# A nanobody against Klebsiella YdeA

The surface this nanobody covers on the Klebsiella protein YdeA is mostly helical, with a few strand residues alongside. It mixes aromatic and aliphatic side chains with polar groups available for hydrogen bonds.

Target sequence: MELQLDDGHYTIREAAYVIRLDGTTCLQLTDAGGIRRIKEGDPLQVASWYQACFDAGLPVTVQVNESRD

Starting nanobody: EVQLVESGGGVVQPGRSLRLSCAASGFPISNSSMHWVRQAPGKGLEWIGNIIIFGFTDYNPSLKSLVTISRDDSTNTLYLQMNSLRAEDTAIYYCARAKYVFAGPGAKPTFDSWGKGTLVTVSS

Here is the predicted structure of the unmutated complex.
């Protein structure tokens, strides 16, 4: 998926809905080069961005920042 | 085949409450952007609100205190609860499905399926 961000235009290969330890959320975008980019927003904005990624057919996941790597 | 069928409309007295249903088939509403929109006689479409993935809702600010949108994923049914109805709430009420797309810094819905509507008449 091609996407315009504040600092350029990128090919996005996947997205994640991220829930942080403090309860805040963000959208994590991974571009074709494997670089992770973060879109910050209020919860409804982040959910709408995730919905757009899902509707475009992008691979999407949910990540809780409680991960045990 | 995608279908949306609204029900629950009718004549209701001012100050009363009403719940509308939208039965969806051909797709799961649980991961879709579902909207309620109304059209009063002689007026344009007015967006009421939506429910999207994860159950987030958003509402027209002028209606936010009067309406609640919910869904039942097990029956694939969308609901609109309306309270304190007024004569100005007389309209045809539609449910619609949308795809979200990025538009500049935000994401915006693009409606791709509509029900036939259900008429609500608020009359004393």
């Amino acid at each position: 998926m091609e996407l315009q961000l504040d600092d350029g235009h990128y090919t996005i290969r996947e997205a994640a809905y991220v829930i942080r330890l403090d309860g805040t959320t963000c959208l994590q975008l991974t571009d074709a080069g494997g670089i992770r980019r973060i879109k910050e927003g209020d919860p409804l904005q982040v959910a709408s961005w995730y919905q757009a990624c899902f509707d475009a057919g992008l691979p999407v996941t949910v990540q809780v920042n409680e991960s045990r790597d | 085949e995608v279908q949306l069928v609204e029900s629950g409309g009718g004549v209701v007295q001012p100050g009363r409450s009403l719940r509308l249903s939208c039965a969806a088939s051909g797709f799961p509403i649980s991961n879709s952007s579902m909207h309620w929109v109304r059209q009063a006689p002689g007026k344009g479409l007015e967006w009421i609100g939506n429910i999207i993935i994860f159950g987030f809702t958003d509402y027209n600010p002028s209606l936010k205190s009067l309406v609640t949108i919910s869904r039942d994923d097990s029956t694939n049914t969308l609901y609109l609860q309306m309270n304190s109805l007024r004569a100005e709430d007389t309209a045809i009420y539609y449910c619609a499905r949308a795809k979200y797309v990025f538009a500049g810094p935000g994401a915006k819905p693009t409606f791709d399926s509509w029900g036939k509507g259900t008429l609500v008449t608020v009359s004393s």

All structures and binding effects described here are computed, and nothing has been measured. Numbering runs sequentially along each chain, without an antibody scheme.

The binder's three loops, CDR1, CDR2 and CDR3, gather around the target helix spanning P43 to D55. Each variant is made from and compared with the parent sequence, meaning the best design up to that point.

## F54->L

What happens when leucine replaces this CDR2 phenylalanine? Predicted affinity is higher, and the variant becomes the parent sequence. Binder L54 rests against target Y17, Y50 and V62, just as the ring does. Elsewhere, binder I52 gains contact with target Q51, while binder P105 loses a backbone hydrogen bond to target W49. The smaller hydrophobic side chain may simply fit this patch more comfortably.

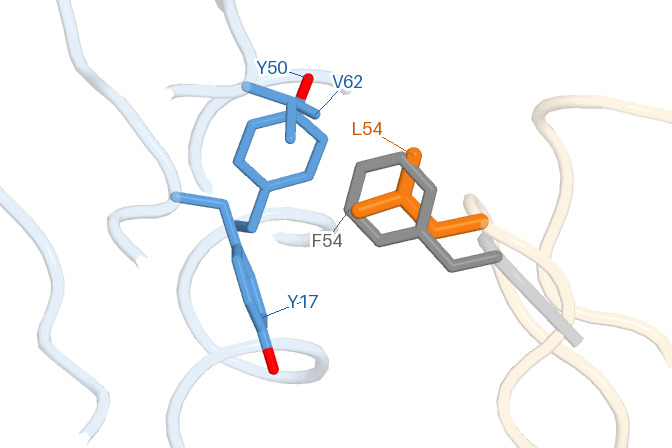
F54->L, with the old side chain in gray, the new one in orange, and target Y17, Y50 and V62 in blue. Here and below, any dashes link polar atoms that lie close in one sampled model; only those that persist from model to model count as bonds in the text.

## T57->P

How does CDR2 respond to a proline? The variant scores far below the parent sequence. Binder T57 only grazes target L44, yet with proline the complex cannot be modelled reliably. Proline restricts the backbone and removes its amide hydrogen, so the cost probably lies in the loop's shape.

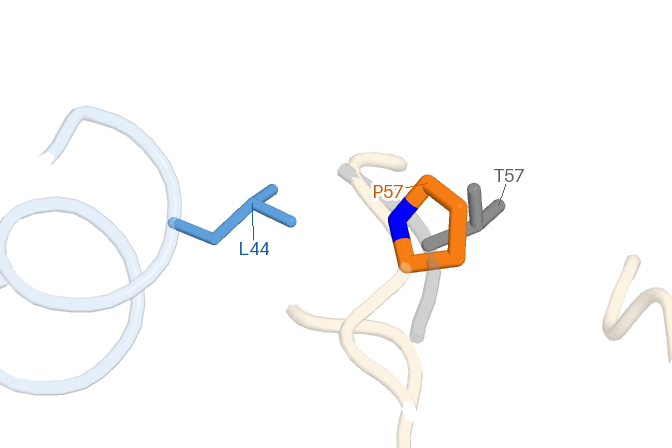
T57->P beside target L44.

## F56->A

What if this CDR2 phenylalanine is trimmed to alanine? The replacement is expected to reduce affinity sharply. In the parent sequence, the ring lies against target Y17, P43, L44 and A47, and without it no convincing placement emerges. A methyl group presumably cannot cover so broad a nonpolar surface.

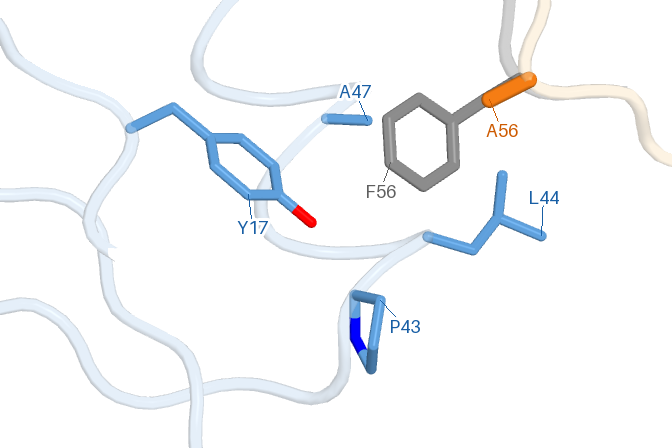
F56->A laid onto the parent's pose, with target Y17, P43, L44 and A47.

## N31->D + L54->F

What comes of an aspartate in CDR1 together with the return of phenylalanine in CDR2? Predicted affinity is much lower. Binder D31 keeps the backbone hydrogen bond to target Q51 and the contact with target F54, and the restored ring meets the same partners as leucine. However, binder I52 loses target Q51, and binder F56 loses target Y17. Undoing the leucine probably contributes, but the share owed to the new charge is unknown.

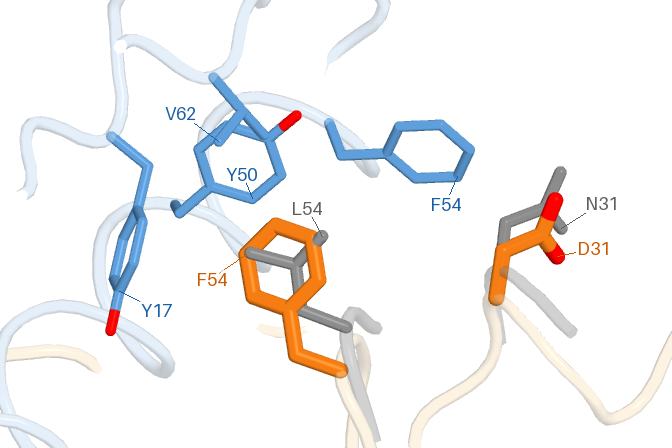
N31->D + L54->F with target Y17, Y50, F54 and V62.

## Y100->Q

How does glutamine compare with tyrosine in CDR3? It is expected to hurt badly. Binder Y100 lies along target S48, Q51 and A52 and makes a backbone hydrogen bond to target D55, whereas the variant has no dependable bound structure. Glutamine offers the same backbone, which suggests that the ring's broad face holds this segment against the helix.

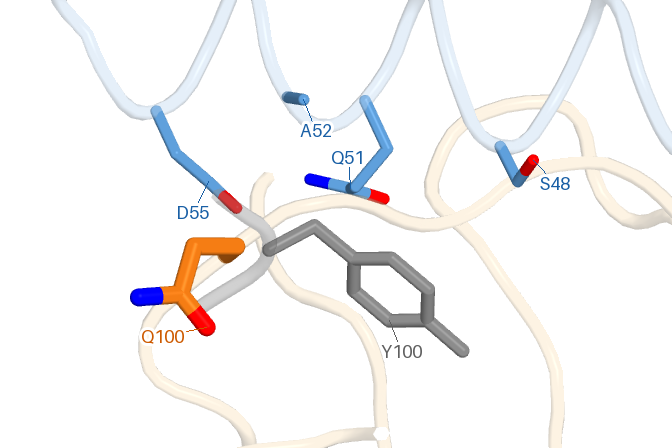
Y100->Q laid onto the parent's pose, with target S48, Q51, A52 and D55.

## V101->R

And an arginine at the next CDR3 position? Predicted affinity is about the same, so valine stays. Either side chain only brushes target A52, which may explain the tolerance. Binder F102 gains contact with target K39 and binder P105 regains its backbone bond to target W49, while binder I52 loses target Q51.

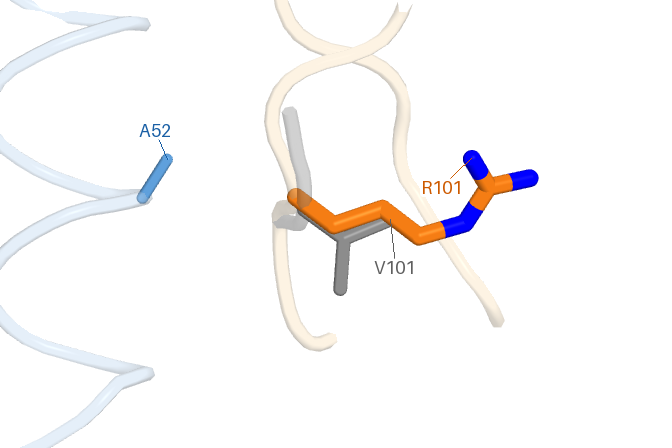
V101->R beside target A52.

## L54->I

Does it matter which isomer occupies this CDR2 position? Isoleucine scores far below leucine. It still meets target Y17 and Y50 but misses V62. Backbone hydrogen bonds from binder N31 to target Q51 and from binder P105 to target K39 also disappear, as does the contact of binder I52 with target Q51. Leucine and phenylalanine both branch farther out, so branching next to the backbone may shift how the binder sits.

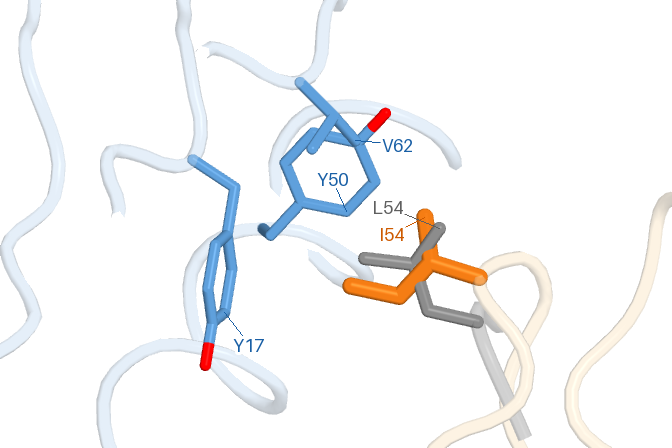
L54->I with target Y17, Y50 and V62.

## I53->T

What does threonine do in place of this CDR2 isoleucine? It is expected to reduce affinity greatly. Binder I53 nestles among target Y50, Q51 and F54, with a backbone hydrogen bond to Q51, but the variant cannot be placed with confidence. Threonine is similarly branched yet shorter and polar, probably a poor match for two aromatic neighbours.

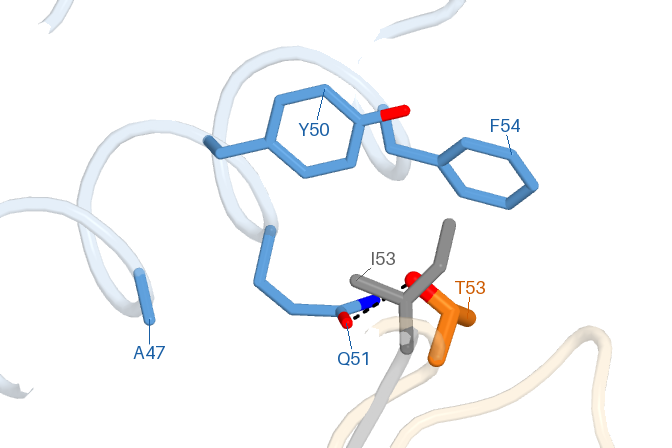
I53->T with target A47, Y50, Q51 and F54.

## S33->L

Suppose this CDR1 serine becomes leucine: which way does the prediction move? The variant falls far below the parent sequence. Binder S33 sits against target Q51, and with leucine the binding arrangement becomes uncertain. There may be too little room beside the helix for the extra bulk.

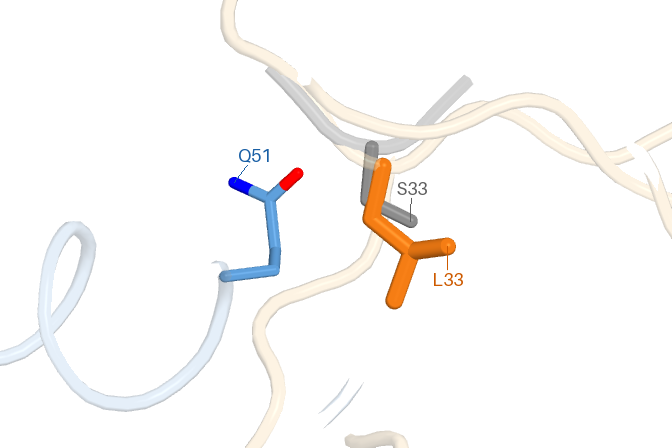
S33->L beside target Q51.

## I53->H + P105->F

What about two aromatic side chains, one in CDR2 and one in CDR3? Together they are expected to hurt a great deal. Binder H53 adds a hydrogen bond to target Y50 and keeps isoleucine's contacts, except the packing against target Q51. Binder F105 retains the backbone bond to target K39 and reaches target L5 and D6.

Meanwhile, binder N31 loses its bond to target Q51, and binder L54 and F56 lose target V62 and P43, respectively. The new contacts apparently fail to compensate, though neither replacement can be blamed alone.

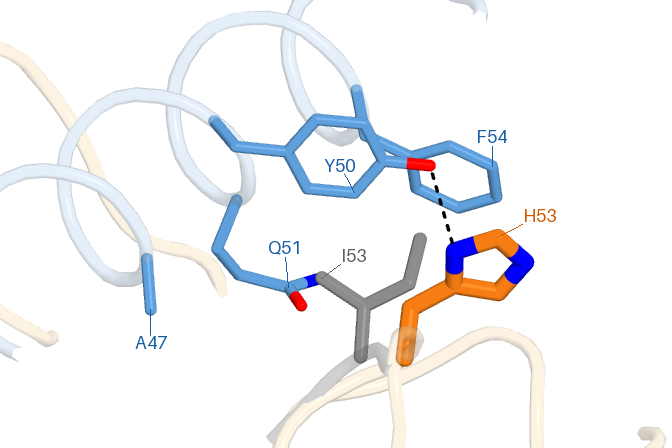
I53->H with target A47, Y50, Q51 and F54.

## N31->S

How does a smaller polar residue fare here in CDR1? Predicted affinity is far lower. Binder N31 touches target F54 and makes a backbone hydrogen bond to target Q51, while serine yields no trustworthy model of the complex. Asparagine's longer side chain may help position that backbone.

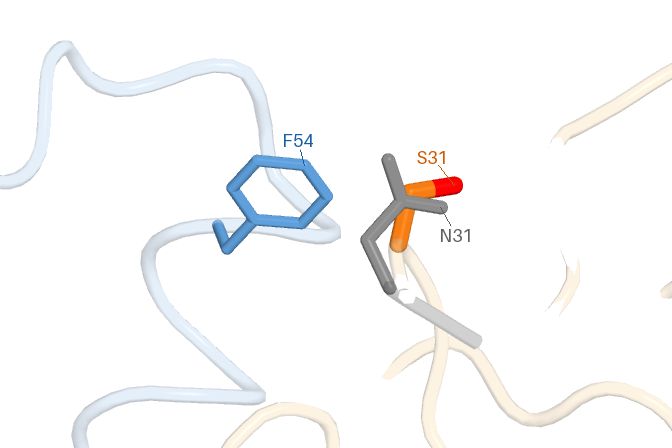
N31->S beside target F54.

## S33->G + V101->S

What follows when CDR1 and CDR3 each take a smaller residue? The pair is expected to enhance affinity, and both replacements enter the parent sequence. Binder G33 only skims target Q51, where serine rests against it, and binder S101 remains marginal to target A52. Binder Y100 loses target S48, and the backbone bond of binder P105 moves from target K39 to W49.

Glycine may relieve crowding, which would agree with the leucine result at that position. Still, the contacts show no clear cause, and neither replacement is tested alone.

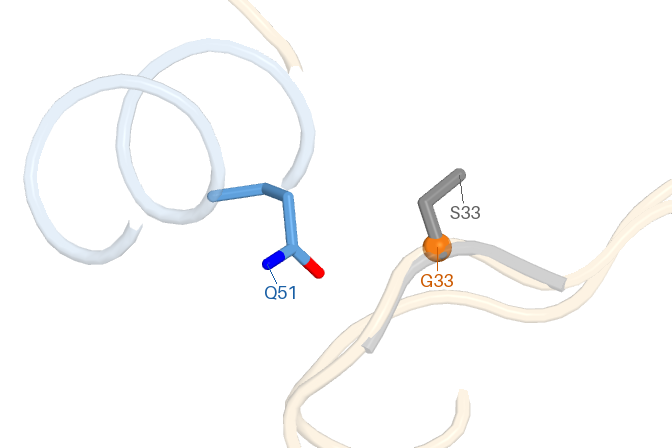
S33->G beside target Q51.

## S32->K + P105->D

What is the effect of a positive charge in CDR1 and a negative one in CDR3? The variant scores about level with the parent sequence and is not kept. Binder S32 hardly reaches target Q51, whereas K32 forms a salt bridge with target D55. Binder D105 makes its backbone bond to target Q45 instead of W49.

Binder F102 also gains target L27, and binder A103 and A107 gain backbone bonds to target W49 and S48, respectively. The cost of stripping water from polar groups may cancel these additions.

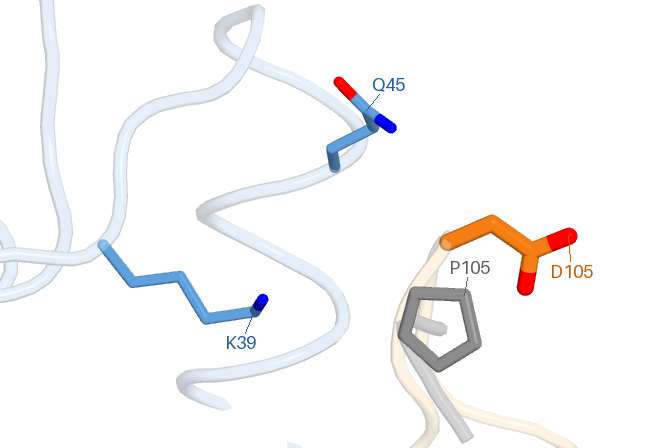
P105->D with target K39 and Q45.

## Y100->D

Where does aspartate rank against this CDR3 tyrosine? It scores far below. Binder Y100 now lies against target Q51 and A52 and keeps its backbone bond to target D55, but the variant finds no reliable position. As with glutamine, losing the ring is the likely cause, and repulsion from target D55 could add to it.

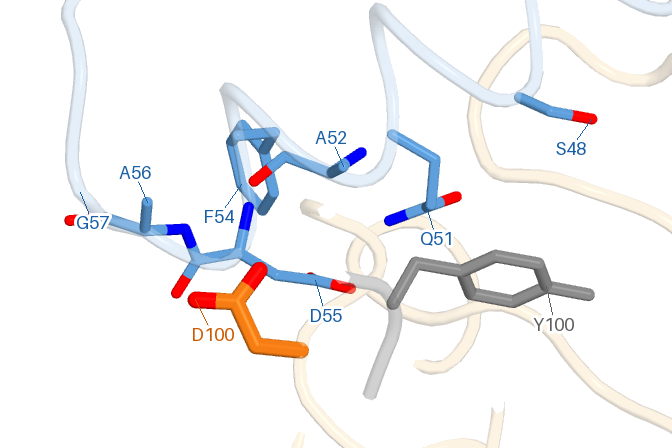
Y100->D laid onto the parent's pose, with target residues including S48, Q51, A52 and D55.

## K99->R

What does exchanging one basic residue for another do in CDR3? Predicted affinity is essentially unchanged, and lysine stays. Both residues lie against target D55, so either long, positive side chain seems to suit this acidic neighbour.

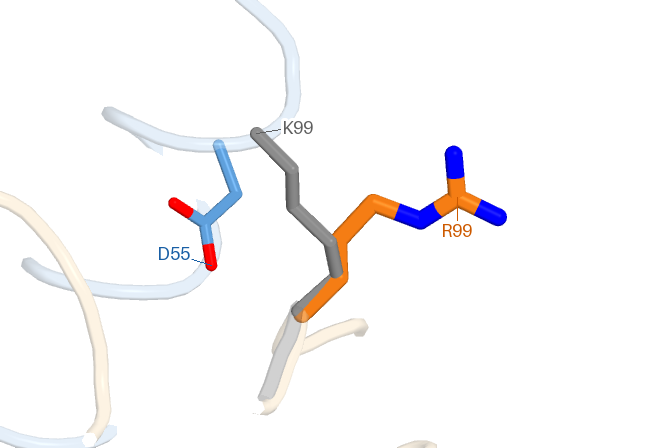
K99->R beside target D55.

## I53->W

How does tryptophan fare at this CDR2 position? It is expected to reduce affinity severely. Isoleucine's fit against target Y50, Q51 and F54 gives way to a complex too uncertain to interpret. Tryptophan is probably too large, and alongside the threonine and histidine variants this suggests a site selective for both shape and nonpolar character.

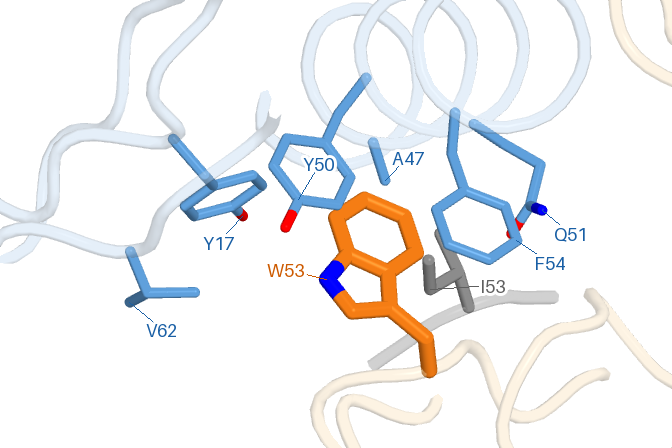
I53->W with target Y17, A47, Y50, Q51, F54 and V62.

## G106->D

What happens when this CDR3 glycine becomes aspartate? The variant scores above the parent sequence and takes its place. Binder residue 106 makes only glancing contact with target W49 in either form, while the backbone bond of binder P105 returns from target W49 to K39. Aspartate may restrain the loop or favor its approach to that lysine, but its direct contacts do not explain the gain.

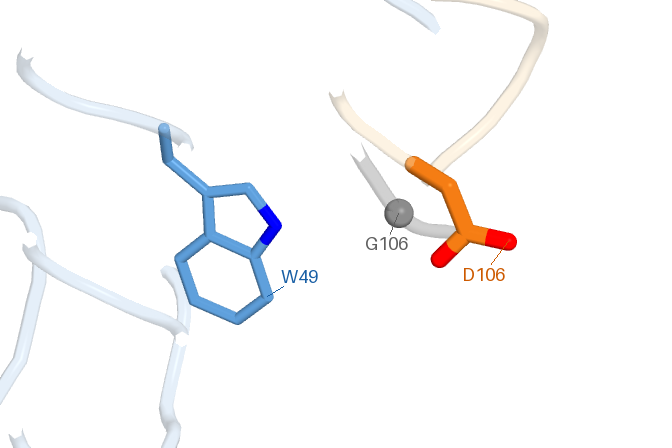
G106->D beside target W49.

## What this surface asks of a binder

The best design carries S33->G + F54->L + V101->S + G106->D. It scores far above the starting nanobody, and its interface is predicted with confidence.

Final sequence: EVQLVESGGGVVQPGRSLRLSCAASGFPISNSGMHWVRQAPGKGLEWIGNIIILGFTDYNPSLKSLVTISRDDSTNTLYLQMNSLRAEDTAIYYCARAKYSFAGPDAKPTFDSWGKGTLVTVSS

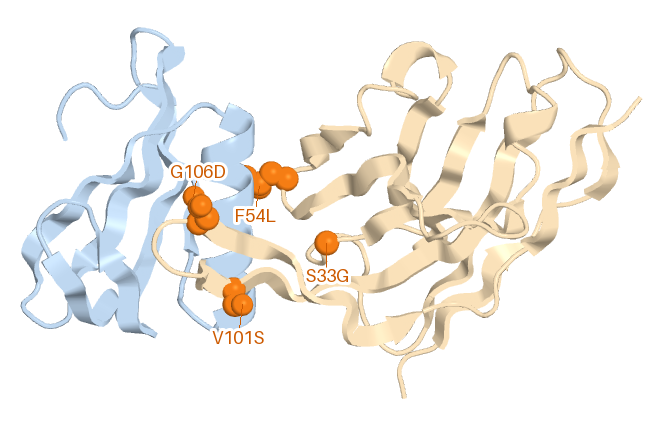
The whole final complex, with the target in pale blue, the binder in pale orange, and side chains that differ from the start as orange spheres.

The predictions favor a closely fitted hydrophobic CDR2. They prefer isoleucine at binder position 53 against target Y50 and F54, leucine at 54 against target Y17, Y50 and V62, and phenylalanine at 56 across target Y17, P43, L44 and A47. In CDR1 they favor asparagine at 31 and a very small residue at 33, beside target Q51.

In CDR3, they favor tyrosine at 100 along the helix and aspartate at 106, and they accept either lysine or arginine at 99 and varied side chains at 101. Binder F102 covers target M1, L3, W49, A52 and C53, although no variant tests its importance.

The predictions argue against proline at binder position 57, isoleucine at 54, bulk at 33, polar or oversized residues at 53, and removing the rings at 56 or 100. On this surface, they reward preserving the fit around the helix more consistently than adding hydrogen bonds or a salt bridge.